# Reshaping a minibinder against a viral peptidyl-tRNA hydrolase

The starting design was a 66-residue minibinder whose two helices, joined by a loop, lay against a mostly helical face of peptidyl-tRNA hydrolase from unclassified Klosneuvirinae.

Target sequence: METKKEDNIVMYIILNSDLSMTKGKCVSQACHVVQLITEKILRSGYESDHIPEEYIIYKKWSLCPTKIVLKATTEQLIRLSKMDGASEMIDDGQTQVHPDSLTCVGFAPSNKLYDIMKDFKLL

Starting binder sequence: SSEEFDRALRNWRDELENLEEEVDEFLRESGRDDGDDDAEVAALVDMMGDLLIALAEERFERAREQ

The predicted pose of the binder on its target:
Amino acid sequence: METKKEDNIVMYIILNSDLSMTKGKCVSQACHVVQLITEKILRSGYESDHIPEEYIIYKKWSLCPTKIVLKATTEQLIRLSKMDGASEMIDDGQTQVHPDSLTCVGFAPSNKLYDIMKDFKLL
Amino acid sequence: SSEEFDRALRNWRDELENLEEEVDEFLRESGRDDGDDDAEVAALVDMMGDLLIALAEERFERAREQ
């Protein structure tokens, strides 16, 4: 598989490195973002008479669903959360983090985000 | 139908909840629910994500029937 070509469809998941989250919490927050992204795509395909392009890309990706987990500071995540197609996870404060902490941001499967995401560190 | 989609969604959300409990138990039993093993977190996200997508494909396929 080519890493920078249109066939390299990836779901990017970015966890907040400024928060003191346990491994279990990190896994939970990231997986909830996966679920939110996927629900939005499946719902859009269910509700539409025309198949959205994002759904077509998702279906191709789902055959071998590459996910890349990155980390970023809170300020970086806030900027990422404002991009089109971002899904965000906000914690309600039941753990050691602030109420309403931005814990994770993720993006629908895409082959167009590498140039943005390459500058963030792998988790 | 809309009812089938909503039921599939609830079942799918319950599956994530179950997987989260299993991961929490796994981490506690290994004695390492804290630490700096980011590679372990990434691997678990990858594994659970694969399961979530496989389950979604199984449960939601009917929502797109003609």
């Amino acid at each position: 598989m080519e890493t920078k070509k249109e066939d390299n469809i990836v779901m990017y998941i970015i966890l907040n490195s400024d928060l003191s989250m346990t491994k279990g919490k990190c896994v939970s927050q990231a997986c909830h973002v996966v679920q939110l992204i996927t629900e939005k795509i499946l719902r859009s395909g269910y509700e539409s008479d025309h198949i959205p392009e994002e759904y077509i890309i998702y279906k191709k990706w789902s055959l071998c669903p590459t996910k890349i987990v990155l980390k970023a500071t809170t300020e970086q995540l806030i900027r990422l959360s404002k991009m089109d197609g971002a899904s965000e996870m906000i914690d309600d404060g039941q753990t050691q983090v602030h109420p309403d902490s931005l814990t994770c941001v993720g993006f629908a499967p895409s082959n167009k985000l590498y140039d943005i995401m390459k500058d963030f560190k792998l988790l | 139908s809309s009812e089938e989609f909503d039921r599939a969604l609830r079942n799918w959300r319950d599956e994530l909840e179950n997987l989260e409990e299993e991961v929490d138990e796994f981490l506690r039993e290994s004695g390492r629910d804290d630490g700096d093993d980011d590679a372990e977190v990434a691997a678990l996200v990858d594994m659970m994500g694969d399961l979530l997508i496989a389950l979604a494909e199984e449960r939601f396929e009917r929502a797109r029937e003609q």

The binder's first helix ran from target Tyr46, past Glu39 and Gln35, to Lys23. Its second helix returned over target Val27 and Cys31, forming salt bridges with nearby lysines. All structures were modelled, and every verdict on binding is a prediction from those models rather than a measurement. Below, residues belong to the binder unless assigned to the target, and the parent is the best design at each stage.

## Ala42→Val, Asp46→Asn, Leu52→Ile and Arg64→Met

These swaps were predicted to improve binding, and the mutant became the parent. Met64 traded a hydrogen bond to the target backbone for packing against target Leu42, Gly45, Tyr46 and Tyr55. Val42 settled against target Val69 and Leu123, and Ile52 against target Cys31 and Val34, where their predecessors had made only glancing contact. Better nonpolar packing probably outweighed the loss of Asp46's salt bridge to target Lys67.

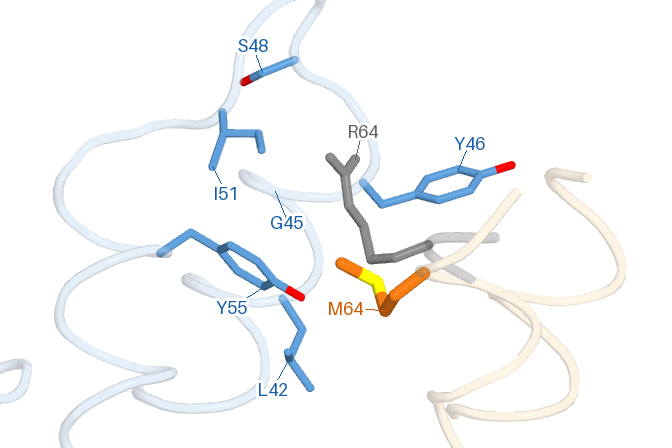
Arg64→Met, with the old side chain gray, the new one orange and target residues, including Leu42, Tyr46 and Tyr55, blue. Throughout, dashed lines are the polar contacts of just the one model drawn; the text counts only contacts that most of the models share.

## Ser2→Arg, Asp6→Glu and Asp38→Asn

Computed binding went down, so the parent stayed. Arg2 and Glu6 gained salt bridges to target Glu47 and Arg43, respectively, and Asn38 hydrogen-bonded to the backbone of target Leu123. However, Arg2 also approached target Arg43, and repulsion between the two may have offset those gains.

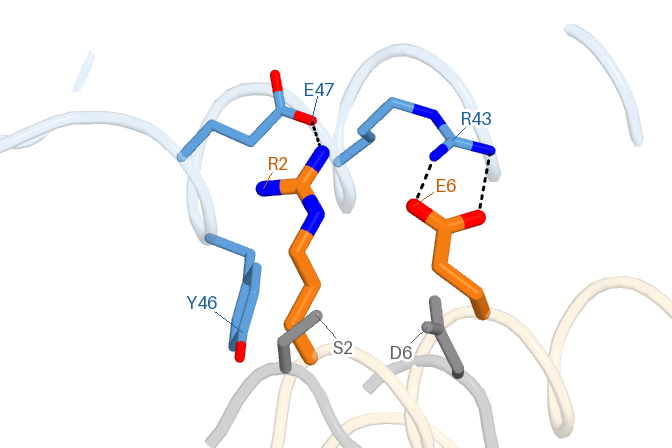
Ser2→Arg and Asp6→Glu beside target Arg43, Tyr46 and Glu47.

## Phe5→Trp, Glu20→Asp, Asp38→Gln and Glu40→Lys

The modelled interaction got much weaker. The shorter Asp20 lay against target Lys25, giving up Glu20's contacts with target Ser28 and His32. Charge reversal at position 40 removed a salt bridge to target Lys23, and Trp5 lacked Phe5's contact with target Tyr46. Any of these losses could have contributed.

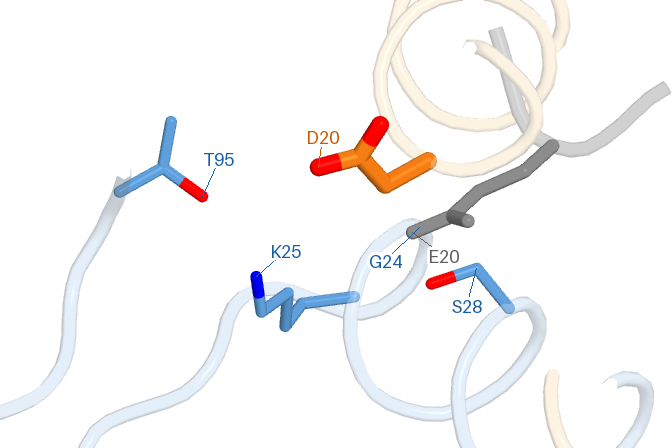
Glu20→Asp near target Lys25 and Ser28, with the old binder overlaid on the new pose.

## Asp6→Glu, Leu16→Val and Gly35→Asp

This combination was predicted to be helpful and was carried forward. Glu6, one carbon longer than aspartate, reached target Arg43 to form a salt bridge, while Asp35 paired with target Lys23. Val16 kept leucine's contact with target Gln35. The new charge pairs offered the likeliest explanation.

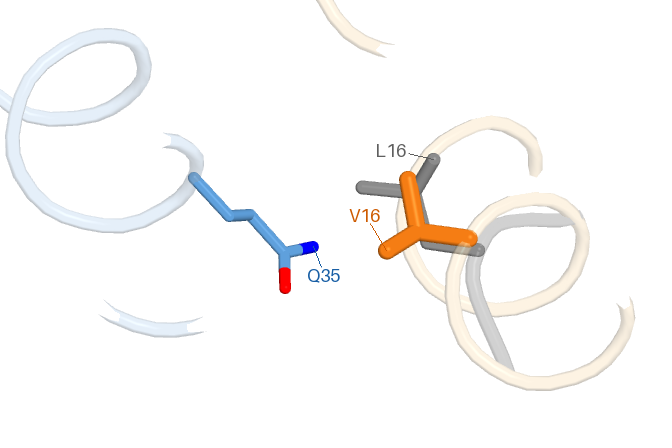
Leu16→Val beside target Gln35.

## Glu6→Asp, Arg13→Leu and Arg32→Ala

Computed binding fell sharply. Leu13 rested against target Gln35 but could not replace arginine's salt bridge to target Glu39. Asp6 still paired with target Arg43, and Ala32 retained the backbone hydrogen bond to target Lys23, leaving position 13 the main suspect.

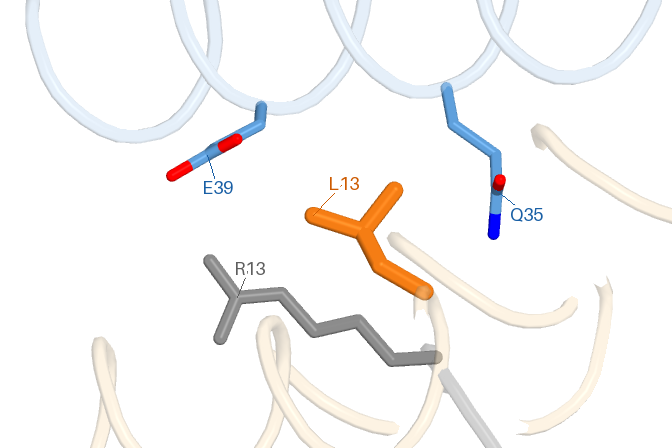
Arg13→Leu with target Gln35 and Glu39.

## Phe5→Gln, Asp50→Glu and Glu57→His

The mutant was predicted to impair binding. Phe5 had nestled among target Leu42, Arg43 and Tyr46, whereas polar Gln5 found no lasting partner. His57 kept a hydrogen bond to target Tyr58 but lost the salt bridge to target Lys59. Glu50 preserved the pairing with target Lys67.

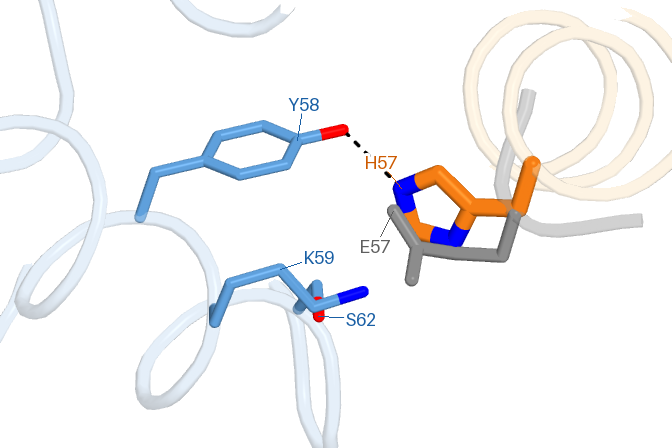
Glu57→His near target Tyr58, Lys59 and Ser62.

## Trp12→His, Arg13→Tyr, Leu27→Asp and Glu57→Tyr

Together, these swaps were predicted to be very harmful. Of tryptophan's three target partners, the smaller His12 kept only Gln35. The tyrosines at 13 and 57 removed salt bridges to target Glu39 and Lys59. A new bridge between Asp27 and target Lys23 apparently could not compensate.

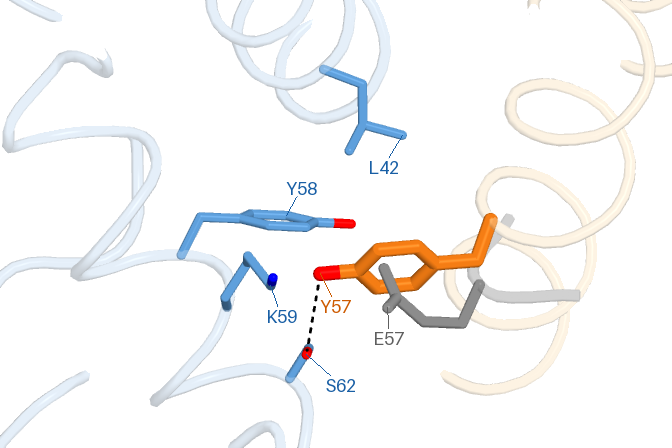
Glu57→Tyr beside target Tyr58, Lys59 and Ser62.

## Ser1→Gly, Phe5→Leu, Asp24→Tyr and Glu57→Asp

Here the modelled interaction weakened. Leu5 touched target Tyr46 but no longer Leu42 or Arg43, and Gly1 lost a backbone hydrogen bond to the same tyrosine. Asp57 kept the salt bridge to target Lys59, and Tyr24 gained contact with target Gly24, so a looser amino terminus was a plausible cause.

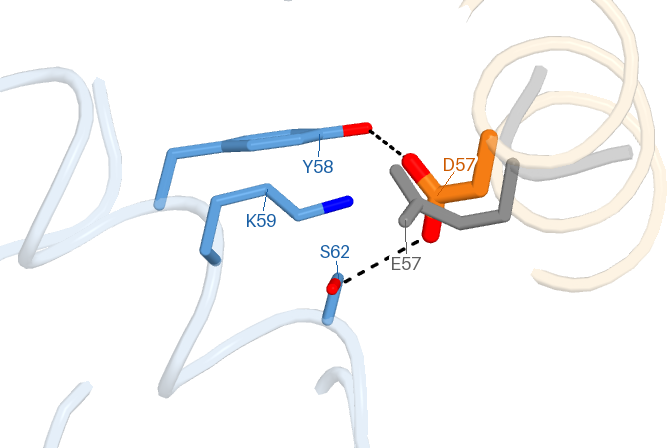
Glu57→Asp with target Tyr58, Lys59 and Ser62.

## Glu6→Trp, Trp12→Tyr and Ile52→Met

A large drop in computed binding followed. Trp6 lay against target Arg43 without glutamate's salt bridge, and Tyr12 lost target Gln35 and Thr38, keeping only Glu39. Met52 added a contact with target Gln35, seemingly too little to make up the difference.

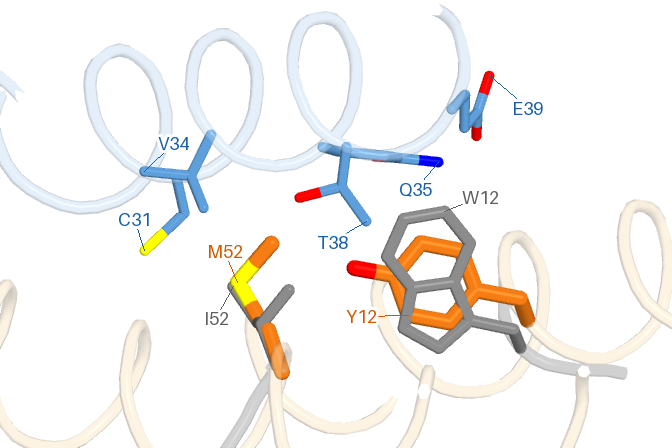
Trp12→Tyr and Ile52→Met among target Cys31, Val34, Gln35, Thr38 and Glu39.

## Trp12→Phe, Asp24→Met and Asp38→Asn

Computed binding went up, making this mutant the parent. Phe12 gave up target Glu39 but held target Gln35 and Thr38. Met24 lay across target Gly24 and Ser28, where aspartate had only grazed the glycine. Asn38, whose amide can donate a hydrogen bond, formed one with the backbone of target Leu123. No single swap could be credited.

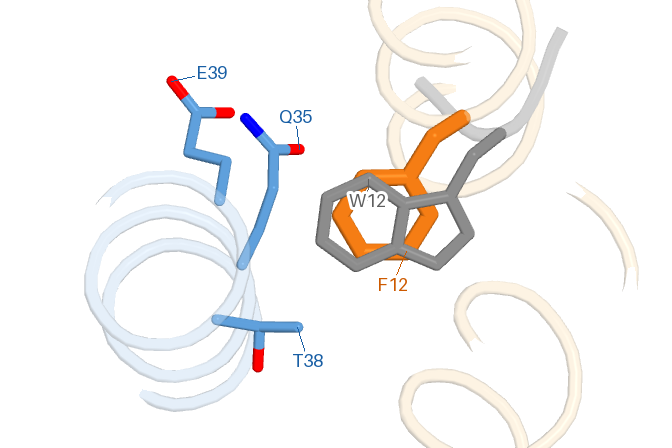
Trp12→Phe beside target Gln35, Thr38 and Glu39.

## Leu27→Arg, Asp33→Gln and Ala56→Lys

These changes were predicted to impair binding severely. Asp33 had hydrogen-bonded to target Thr22 and the backbone of target Lys23 and Gly24, and Gln33 kept none of this network. Arg27 and Lys56 also placed positive charges beside target Lys23 and Lys59, probably adding repulsion.

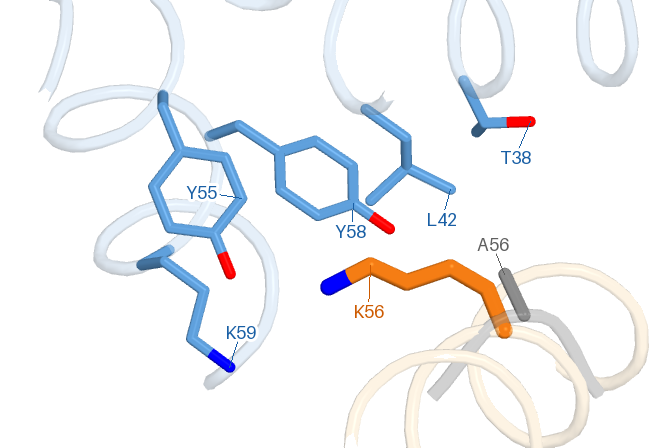
Ala56→Lys near target Leu42, Tyr58 and Lys59.

## Val45→Phe, Ala56→Phe and Gln66→Val

The modelled interaction became weaker. Both rings gained contacts: Phe45 reached target Ile13, Cys31, Val34 and Lys67, and Phe56 pressed on target Thr38, Leu42 and Tyr58. Val66 shifted from target Tyr46 to Ile51. Meanwhile Phe12, Val42 and Asn46 lost contacts, suggesting that the added bulk disturbed an existing fit.

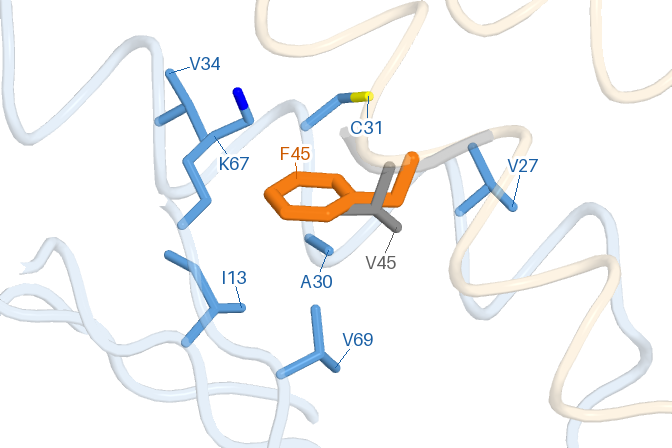
Val45→Phe among target Ile13, Ala30, Val34 and Val69.

## Arg13→Ile, Glu20→Ile, Asp33→Tyr and Gln66→Met

This set was predicted to be strongly harmful. The isoleucines could pack but could not supply the salt bridge to target Glu39 or the hydrogen bond to target His32. Tyr33 lost aspartate's hydrogen bonds around target Thr22, and Met66 left target Tyr46.

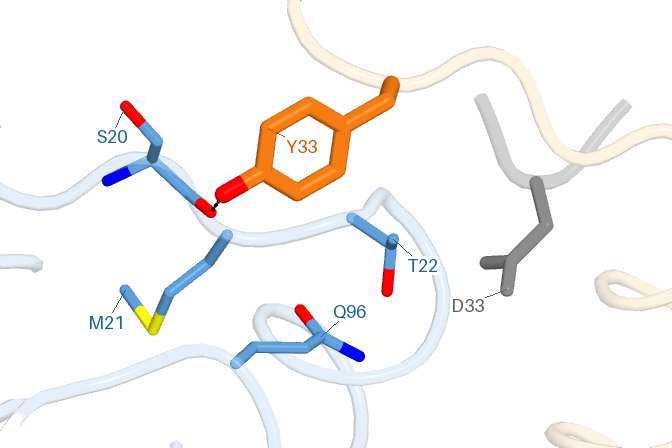
Asp33→Tyr near target Met21, Thr22 and Gln96, with the old binder overlaid on the new pose.

## Met24→Arg, Asn38→Asp and Ala63→Val

Computed binding was essentially unchanged, and the parent was retained. Arg24 kept target Gly24 but lost Ser28, Asp38 lacked the hydrogen bond to target Leu123, and Val63 gained packing against target Tyr46. These effects were presumably small or cancelled out.

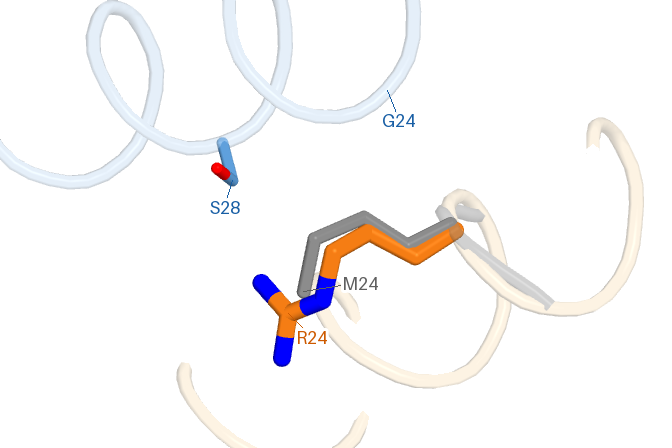
Met24→Arg beside target Gly24 and Ser28.

## Phe12→His, Asp35→Val and Phe60→Tyr

The prediction was for weaker binding. His12 only brushed target Gln35 and Thr38, and Val35 exchanged the salt bridge to target Lys23 for contact with target Thr22. Tyr60 still met target Leu42, making the other two swaps likelier causes.

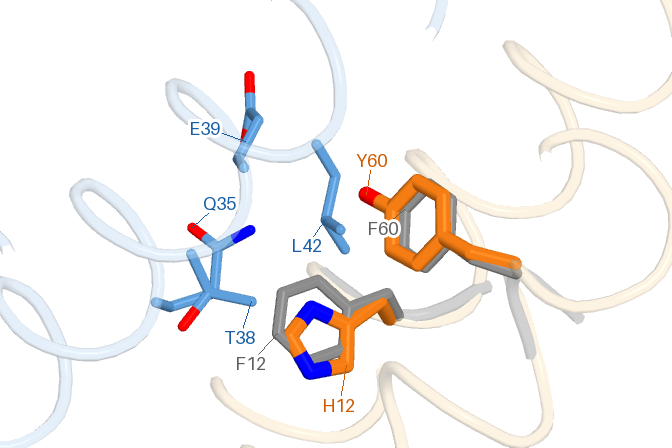
Phe12→His and Phe60→Tyr with target Gln35, Thr38 and Leu42.

## Arg13→His, Asp35→Trp and Asn46→Tyr

Computed binding declined. Salt bridges to target Glu39 and Lys23 disappeared with Arg13 and Asp35. His13 hydrogen-bonded to target Gln35, and the binder's new Tyr46 touched target Lys67 and Val69, but these appeared to be poor substitutes.

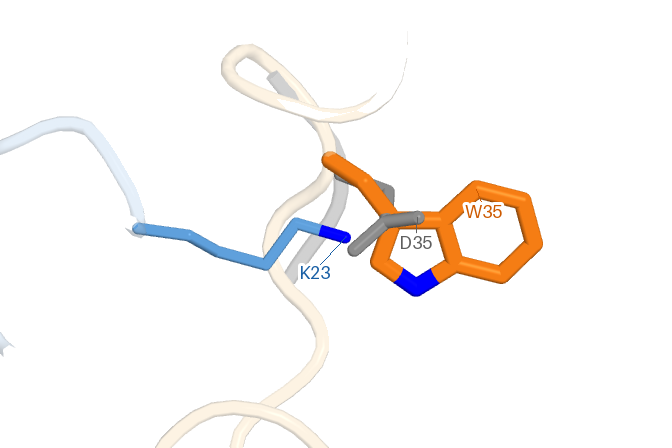
Asp35→Trp beside target Lys23.

## The final design

The best design was the mutant that added Trp12→Phe, Asp24→Met and Asp38→Asn. It inherited Asp6→Glu, Leu16→Val, Gly35→Asp, Ala42→Val, Asp46→Asn, Leu52→Ile and Arg64→Met. Its predicted binding was far stronger than that of the start, and its interface was modelled with confidence.

Final binder sequence: SSEEFERALRNFRDEVENLEEEVMEFLRESGRDDDDDNAEVVALVNMMGDLIIALAEERFERAMEQ

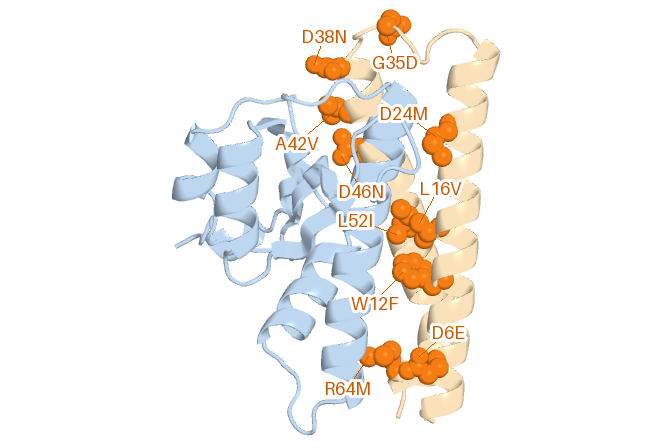
The final complex, with the target pale blue, the binder pale orange and side chains that differ from the start as orange spheres.

## What this target wants from a binder

Because swaps came in groups, preferences at single positions remain inferences. The predictions favor phenylalanine at 5, against target Leu42, Arg43 and Tyr46, and phenylalanine or tryptophan at 12, against target Gln35 and Thr38. Along the second helix they favor aliphatic packing: valines at 42 and 45 over target Val69, isoleucine at 52 against target Cys31 and Val34, and methionine at 64 beside target Tyr46 and Tyr55.

Around this core they favor matched polar partners: Arg13 for target Glu39, Glu6 for target Arg43, Glu20 for target His32, Asp33 for the target's Thr22 to Gly24 segment, and Asp35 and Glu40 for target Lys23. They disfavor trading these partners for nonpolar bulk, placing histidine or tyrosine at 12, putting large rings at both 45 and 56, and adding positive charge beside the target's lysines and Arg43.